Editing a minibinder against a SprT-like domain-containing protein

The starting design was a 63-residue minibinder with two helices lying against its target, a SprT-like domain-containing protein from a Planctomycetota bacterium (the sequence may cover only one domain).

Target sequence: MAQESPLDRERGNIAALLRDWPPGHIERLIQEQLFRWGAESLAEQLNWCWNPRLRTTIGRALLEEGLLELNPLLLGRHPEEMRGVVIHELAHLVVTARHGLRVAPHGAEWKNLMRLAGESTSATHNLNVDGLRASRRRRRRRRTVRIAGITWRRPRKK

Starting design: MPLDPNTFEYWVELYKNISAEEMIEAVAALLAGKKLPPRPKRKPVAGKWVDVGAPADDEDEDQ

The binder's first helix followed a target strand, with F8 and V12 on target L67, Y15 on target P52, and K16 salt-bridged to target E27. Its second helix set M23, I24 and V27 against a hydrophobic patch around target I14, L18 and L73. Further along, binder R39 and R42 met target E65. All structures and outcomes here were computed, and none was measured in an assay. Edits always refer to binder residues.

1. Y15→H, R42→V and E59→N were predicted to be tolerated, and the starting design was kept. In a shifted pose, H15 retained the backbone hydrogen bond to target W50 and the contact with target P52. V42 still lay against target E65 without hydrogen-bonding to it, and position 59 stayed clear of the target. Neither original interface side chain appeared essential.

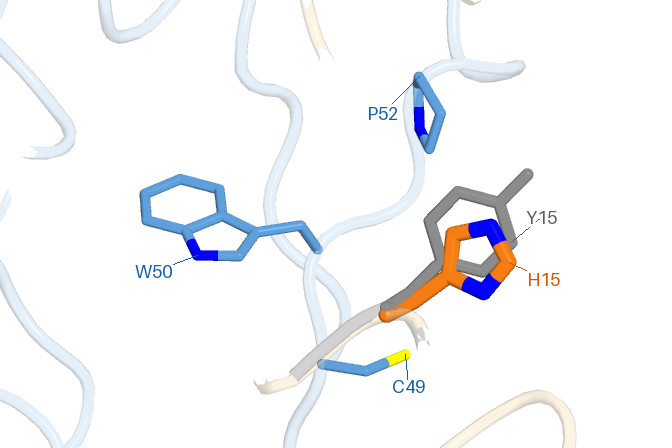
Y15→H beside target C49, W50 and P52, with the old side chain gray, the new one orange and target residues blue. These views use one predicted model apiece and draw its polar contacts as dashes; the text counts only contacts that most of the models share.

2. V12→A weakened predicted binding. Valine on the first helix had rested against target N47 and L67, whereas alanine only grazed target C49. The pose shifted and binder Y15 lost its backbone hydrogen bond. A methyl group was probably too small to fill this site.

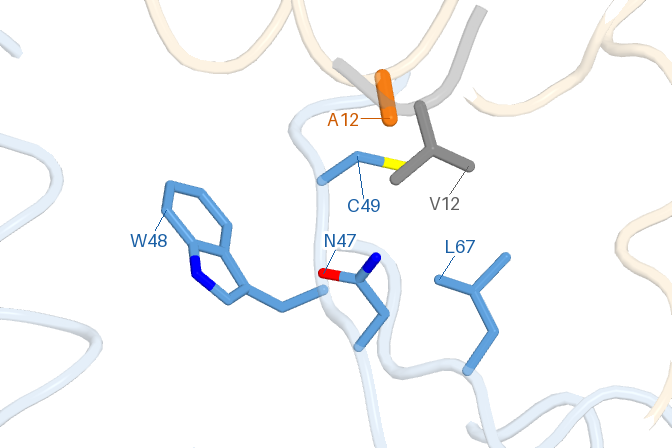
V12→A with target N47, W48, C49 and L67.

3. K16→V, V50→N and A56→D left predicted binding about the same and were not kept. Valine gave up lysine's salt bridge to target E27 and hydrogen bond to target N47, but nestled against target P23, W48 and C49. Nonpolar contact may have compensated for the lost polar bonds. The other two positions were peripheral.

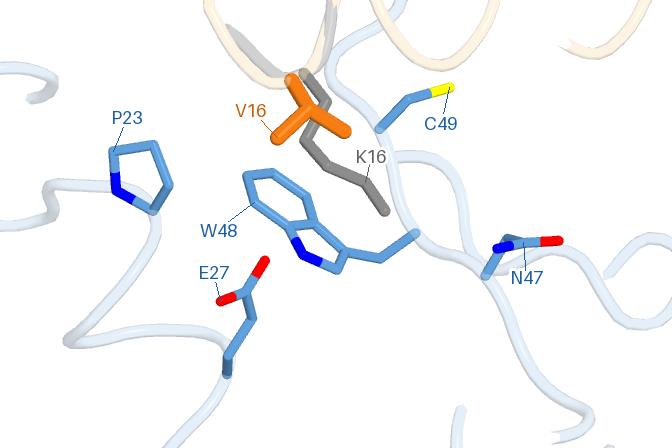
K16→V with target P23, E27, N47, W48 and C49.

4. With I24→K, R39→Y and R42→K, predicted binding was much weaker. No reliable pose emerged. The edits put a charge where I24 had met target R11 and I14, and removed the arginine that paired with target E65 and E69. Either could have mattered.

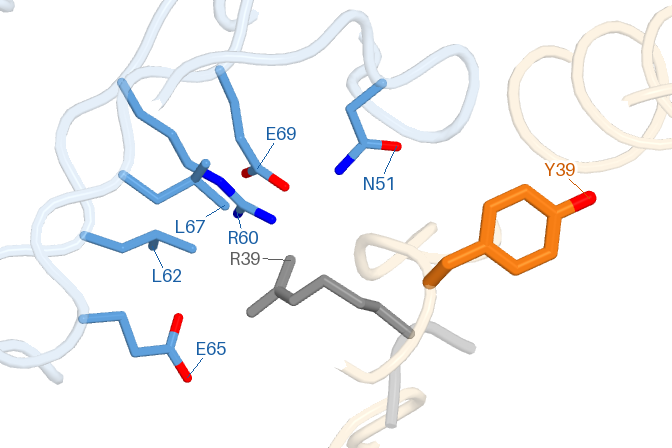
R39→Y, laid onto the earlier pose, near target R60, E65 and E69.

5. I18→F, R39→H and E61→D were predicted to be damaging. Shorter and mostly uncharged, H39 lost the loop's salt bridges to target E65 and E69, a plausible cause. Binder Y15 and R42 also lost hydrogen bonds as the pose moved. F18 only brushed target L18, and position 61 remained unengaged.

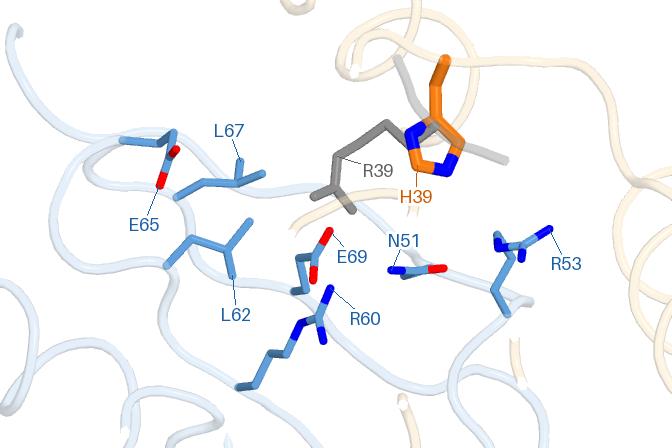
R39→H with target R53, R60, E65 and E69.

6. Y15→F, I18→T and A26→P made predicted binding far weaker. F15 kept tyrosine's contacts and T18 remained marginal. P26 still touched target P52, but proline lacks the backbone NH that a helix needs. It may have distorted the second helix, since binder I24 and V27 both came away from target I14.

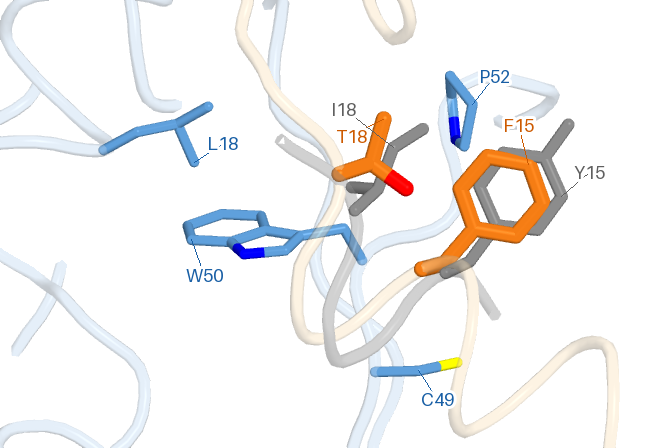
Y15→F and I18→T with target L18, C49, W50 and P52.

7. The combination of K16→D, I24→L and E61→P was predicted to be severely damaging. The binder adopted a different pose, in which D16 had no lasting contact, L24 kept target R11 but lost target I14, and P61 skimmed the target's tail. Repulsion between aspartate and target E27 may have contributed, although no edit was isolated.

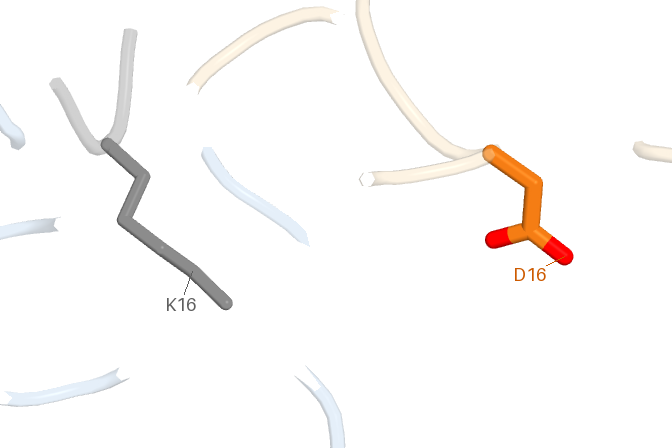
K16→D, with the old binder laid onto the new pose and no target residue near enough to draw.

8. E22→D, A26→I and V52→E gave stronger predicted binding, and all three were carried forward. On the second helix, I26 kept alanine's contact with target P52 and also reached target A148 and W152, as suits a larger hydrophobic side chain. D22 and E52, at previously unengaged positions, met target A148 and L101 respectively, so the credit could not be assigned. The gain came despite the loss of binder Y15's backbone hydrogen bond.

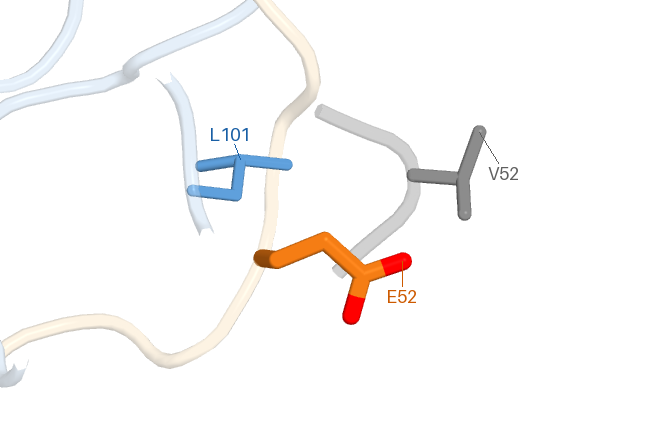
V52→E near target L101, with the old binder laid onto the new pose.

9. Against the new best design so far, L30→A, P37→S and D60→N weakened predicted binding. A30 no longer covered target P52 and R53. In the following loop, S37 kept the backbone hydrogen bond to target R53 but lost proline's contact with target W152 and R153. Position 60 had little to lose, so the reduced nonpolar surface was the likelier explanation.

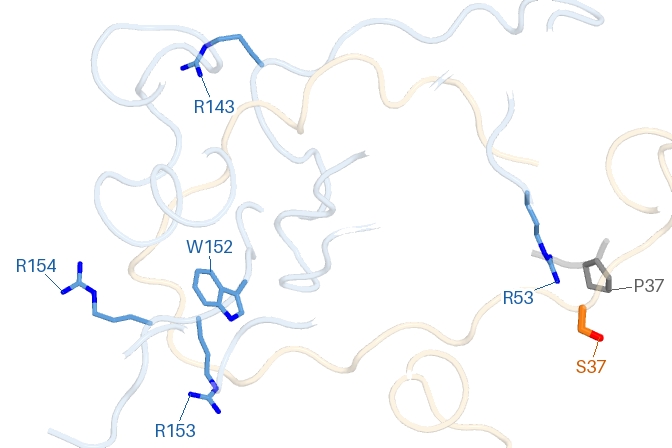
P37→S with target R53, R143, W152, R153 and R154.

10. P44→W was predicted to be highly advantageous, and this variant became the best design so far. Proline in the binder's first strand had hardly reached target E64, while the broad tryptophan ring lay against target Q45. As the pose shifted, binder N6 hydrogen-bonded to the backbone of target R156, binder L14 met target W152, and binder R39 moved away from the like charge of target R60. The benefit probably came partly from this wider resettling.

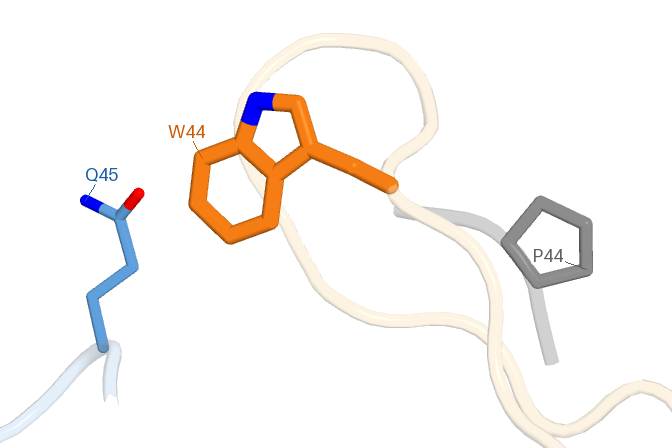
P44→W beside target Q45, with the old binder laid onto the new pose.

11. Predicted binding was weaker with K16→H. Histidine stayed against target W48 and hydrogen-bonded to it, but lost the bonds to target E27 and N47. Binder V12 also left target L67. Unlike valine in step 3, histidine gained no new nonpolar partners, which may explain the difference.

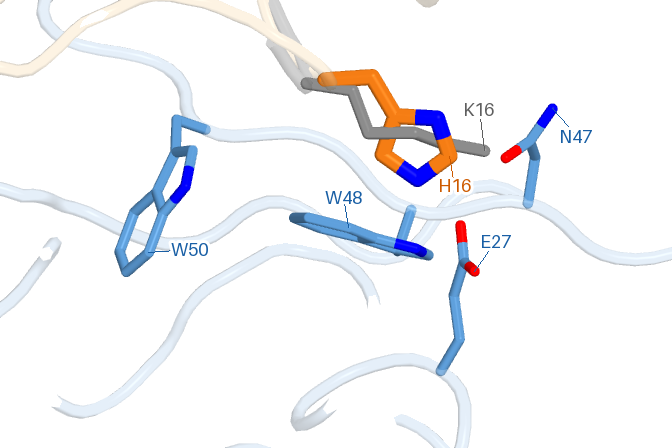
K16→H with target E27, N47, W48 and W50.

12. F8→Y, D22→A and A29→G were together predicted to be damaging. Tyrosine made only glancing contact with target E65 and L67, where phenylalanine had sat closely. On the second helix, A22 lost target A148 and G29 lost target I147. Glycine may also have loosened that helix.

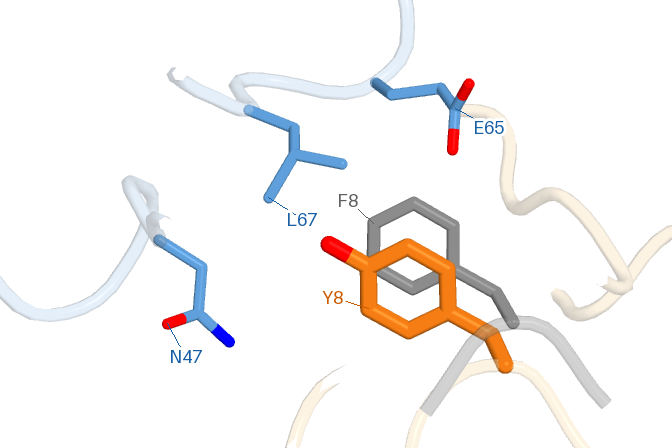
F8→Y with target N47, E65 and L67.

13. After N6→L, F8→L and W49→T, predicted binding was far weaker. In a different pose, L6 lacked the hydrogen bond to target R156 and L8 lost target L67. W49, in the second strand, had bonded to the backbone of target Q45 and spread over target E64, E65 and G66. Threonine kept none of this, perhaps the costliest of the three losses.

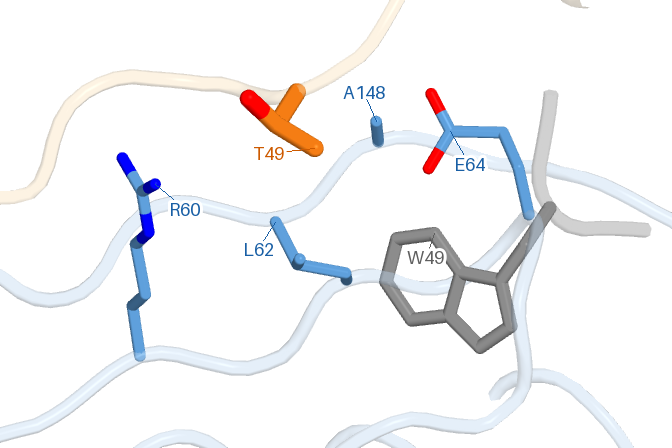
W49→T near target R60, L62, E64 and A148, with the old binder laid onto the new pose.

14. F8→Y, E13→D and E61→K weakened predicted binding. Y8 again sat loosely on target E65 and L67. D13 lost a faint contact with target N47, and K61 left target R53, possibly repelled by it. The parallel with step 12 suggested that the added hydroxyl fitted poorly, though it was never tried alone.

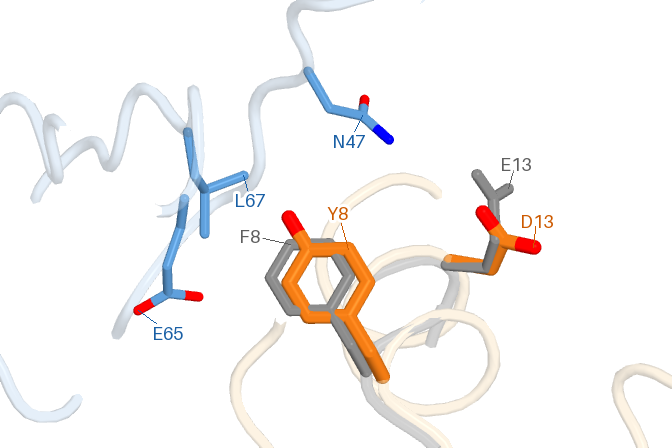
F8→Y and E13→D with target N47, E65 and L67.

15. K41→L alone was predicted to be very damaging. Lysine in the first strand had lain along target E65, which leucine scarcely reached. The pose shifted, returning binder R39 to the vicinity of target R60 and costing the first helix several contacts. A long, positive side chain probably suited this acidic spot, although no salt bridge had been modelled.

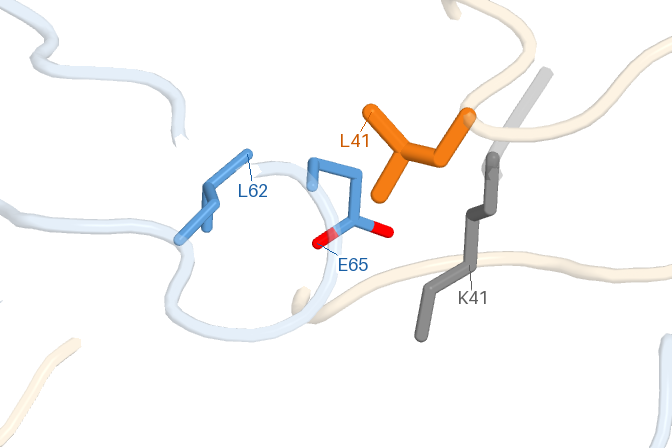
K41→L with target L62 and E65.

16. M23→K, P40→I and G53→I produced much weaker predicted binding. The variant could not be placed with confidence. M23 had sat among target I14, L18, W50, P52 and P72, where burying a charge would probably be costly. The other edits altered positions beside target P155 and could also have contributed.

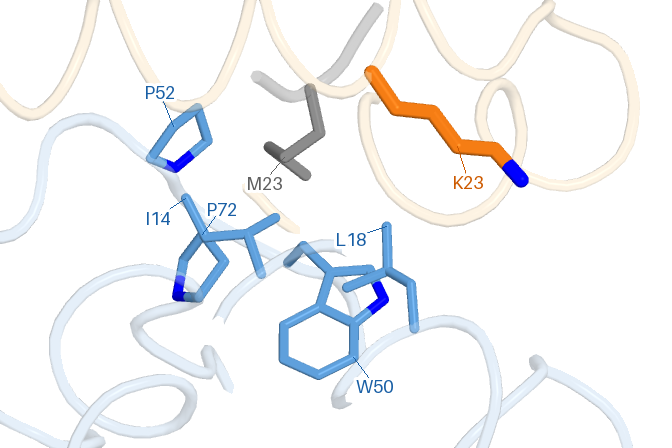
M23→K, laid onto the earlier pose, among target I14, L18, W50, P52 and P72.

17. D62→N was predicted to be tolerated and was not kept. Near the binder's end, aspartate had only fleeting contact with target R53 and R136, and asparagine made none that persisted. This charge apparently added little.

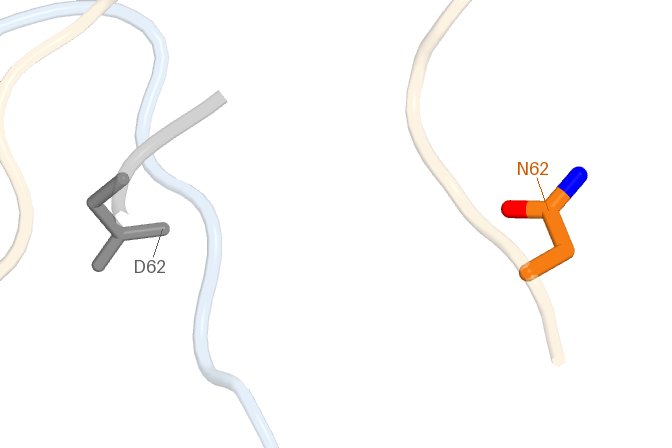
D62→N, with the old binder laid onto the new pose and no target residue near enough to draw.

18. L14→K, W44→F and D51→T were predicted to be strongly damaging. K14 kept target I150 but lost target W152, plausibly because a charge suited that nonpolar surface poorly. F44 exchanged target Q45 for target E64, T96 and L101, and T51 lost only a marginal contact. The new contacts of F44 did not rescue the combination.

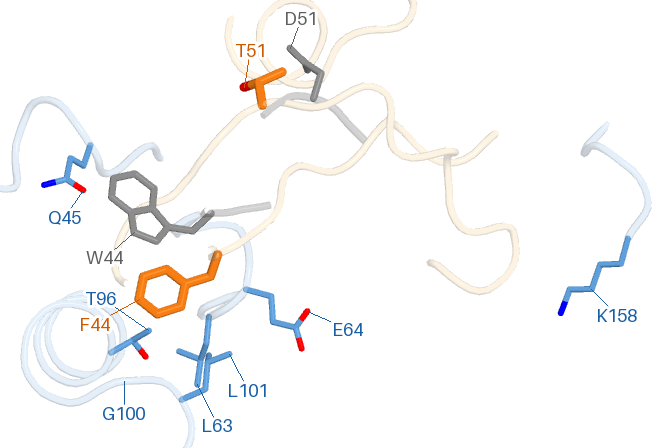
W44→F and D51→T with target Q45, E64, T96, L101 and K158.

19. With V12→H, predicted binding was far weaker. Histidine touched target N47 and C49 and hydrogen-bonded to the backbone of target W48, but lost target L67. Binder N6, F8 and Y15 each lost a contact too. Together with step 2, this suggested a site sized for a compact hydrophobic side chain.

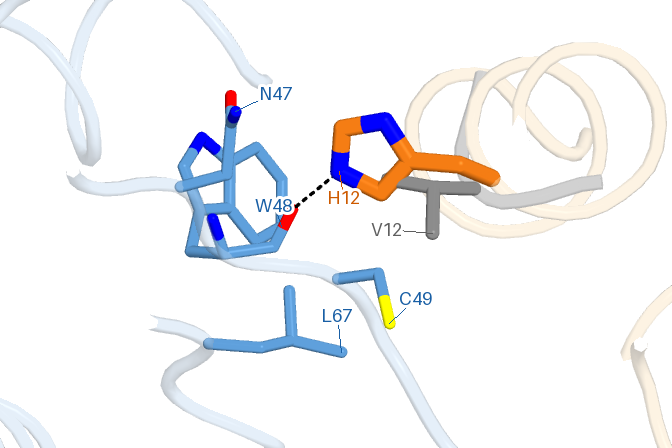
V12→H with target N47, W48, C49 and L67.

The best design overall came from step 10 and carried E22→D, A26→I, P44→W and V52→E. Its predicted binding was much stronger than at the start, with a confidently modelled interface.

Final design: MPLDPNTFEYWVELYKNISAEDMIEIVAALLAGKKLPPRPKRKWVAGKWVDEGAPADDEDEDQ

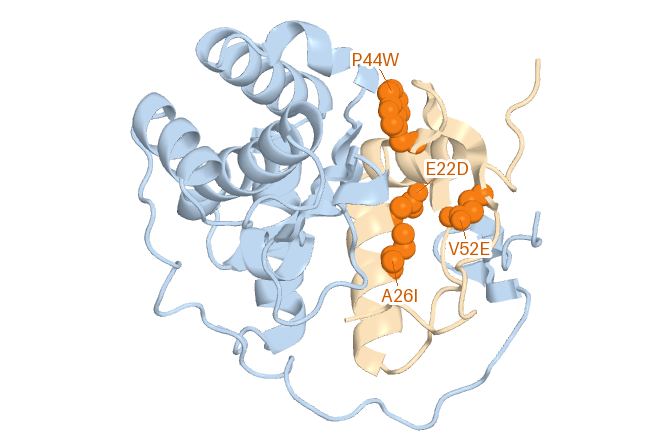
The final complex, with the target pale blue, the binder pale orange and the changed side chains as orange spheres.

The predictions favored a binder with valine at 12 against target C49 and L67, tryptophan at 44 against target Q45, and lysine at 41 beside target E65, each supported by single edits. Lysine at 16, facing target E27, fared better than histidine, though valine was tolerated in one combination. Less directly, grouped edits favored aromatic F8 and W49 near target E65, R39 paired with target E65 and E69, and hydrophobic L14, M23, I24, I26, L30 and P37 covering the target's surfaces around I14, P52 and W152. The predictions argued against shrinking these side chains, putting charges into the hydrophobic patches, placing an acid opposite target E27, or introducing proline or glycine into the second helix. Peripheral binder positions 50, 56, 59 and 62 accepted the edits tried there.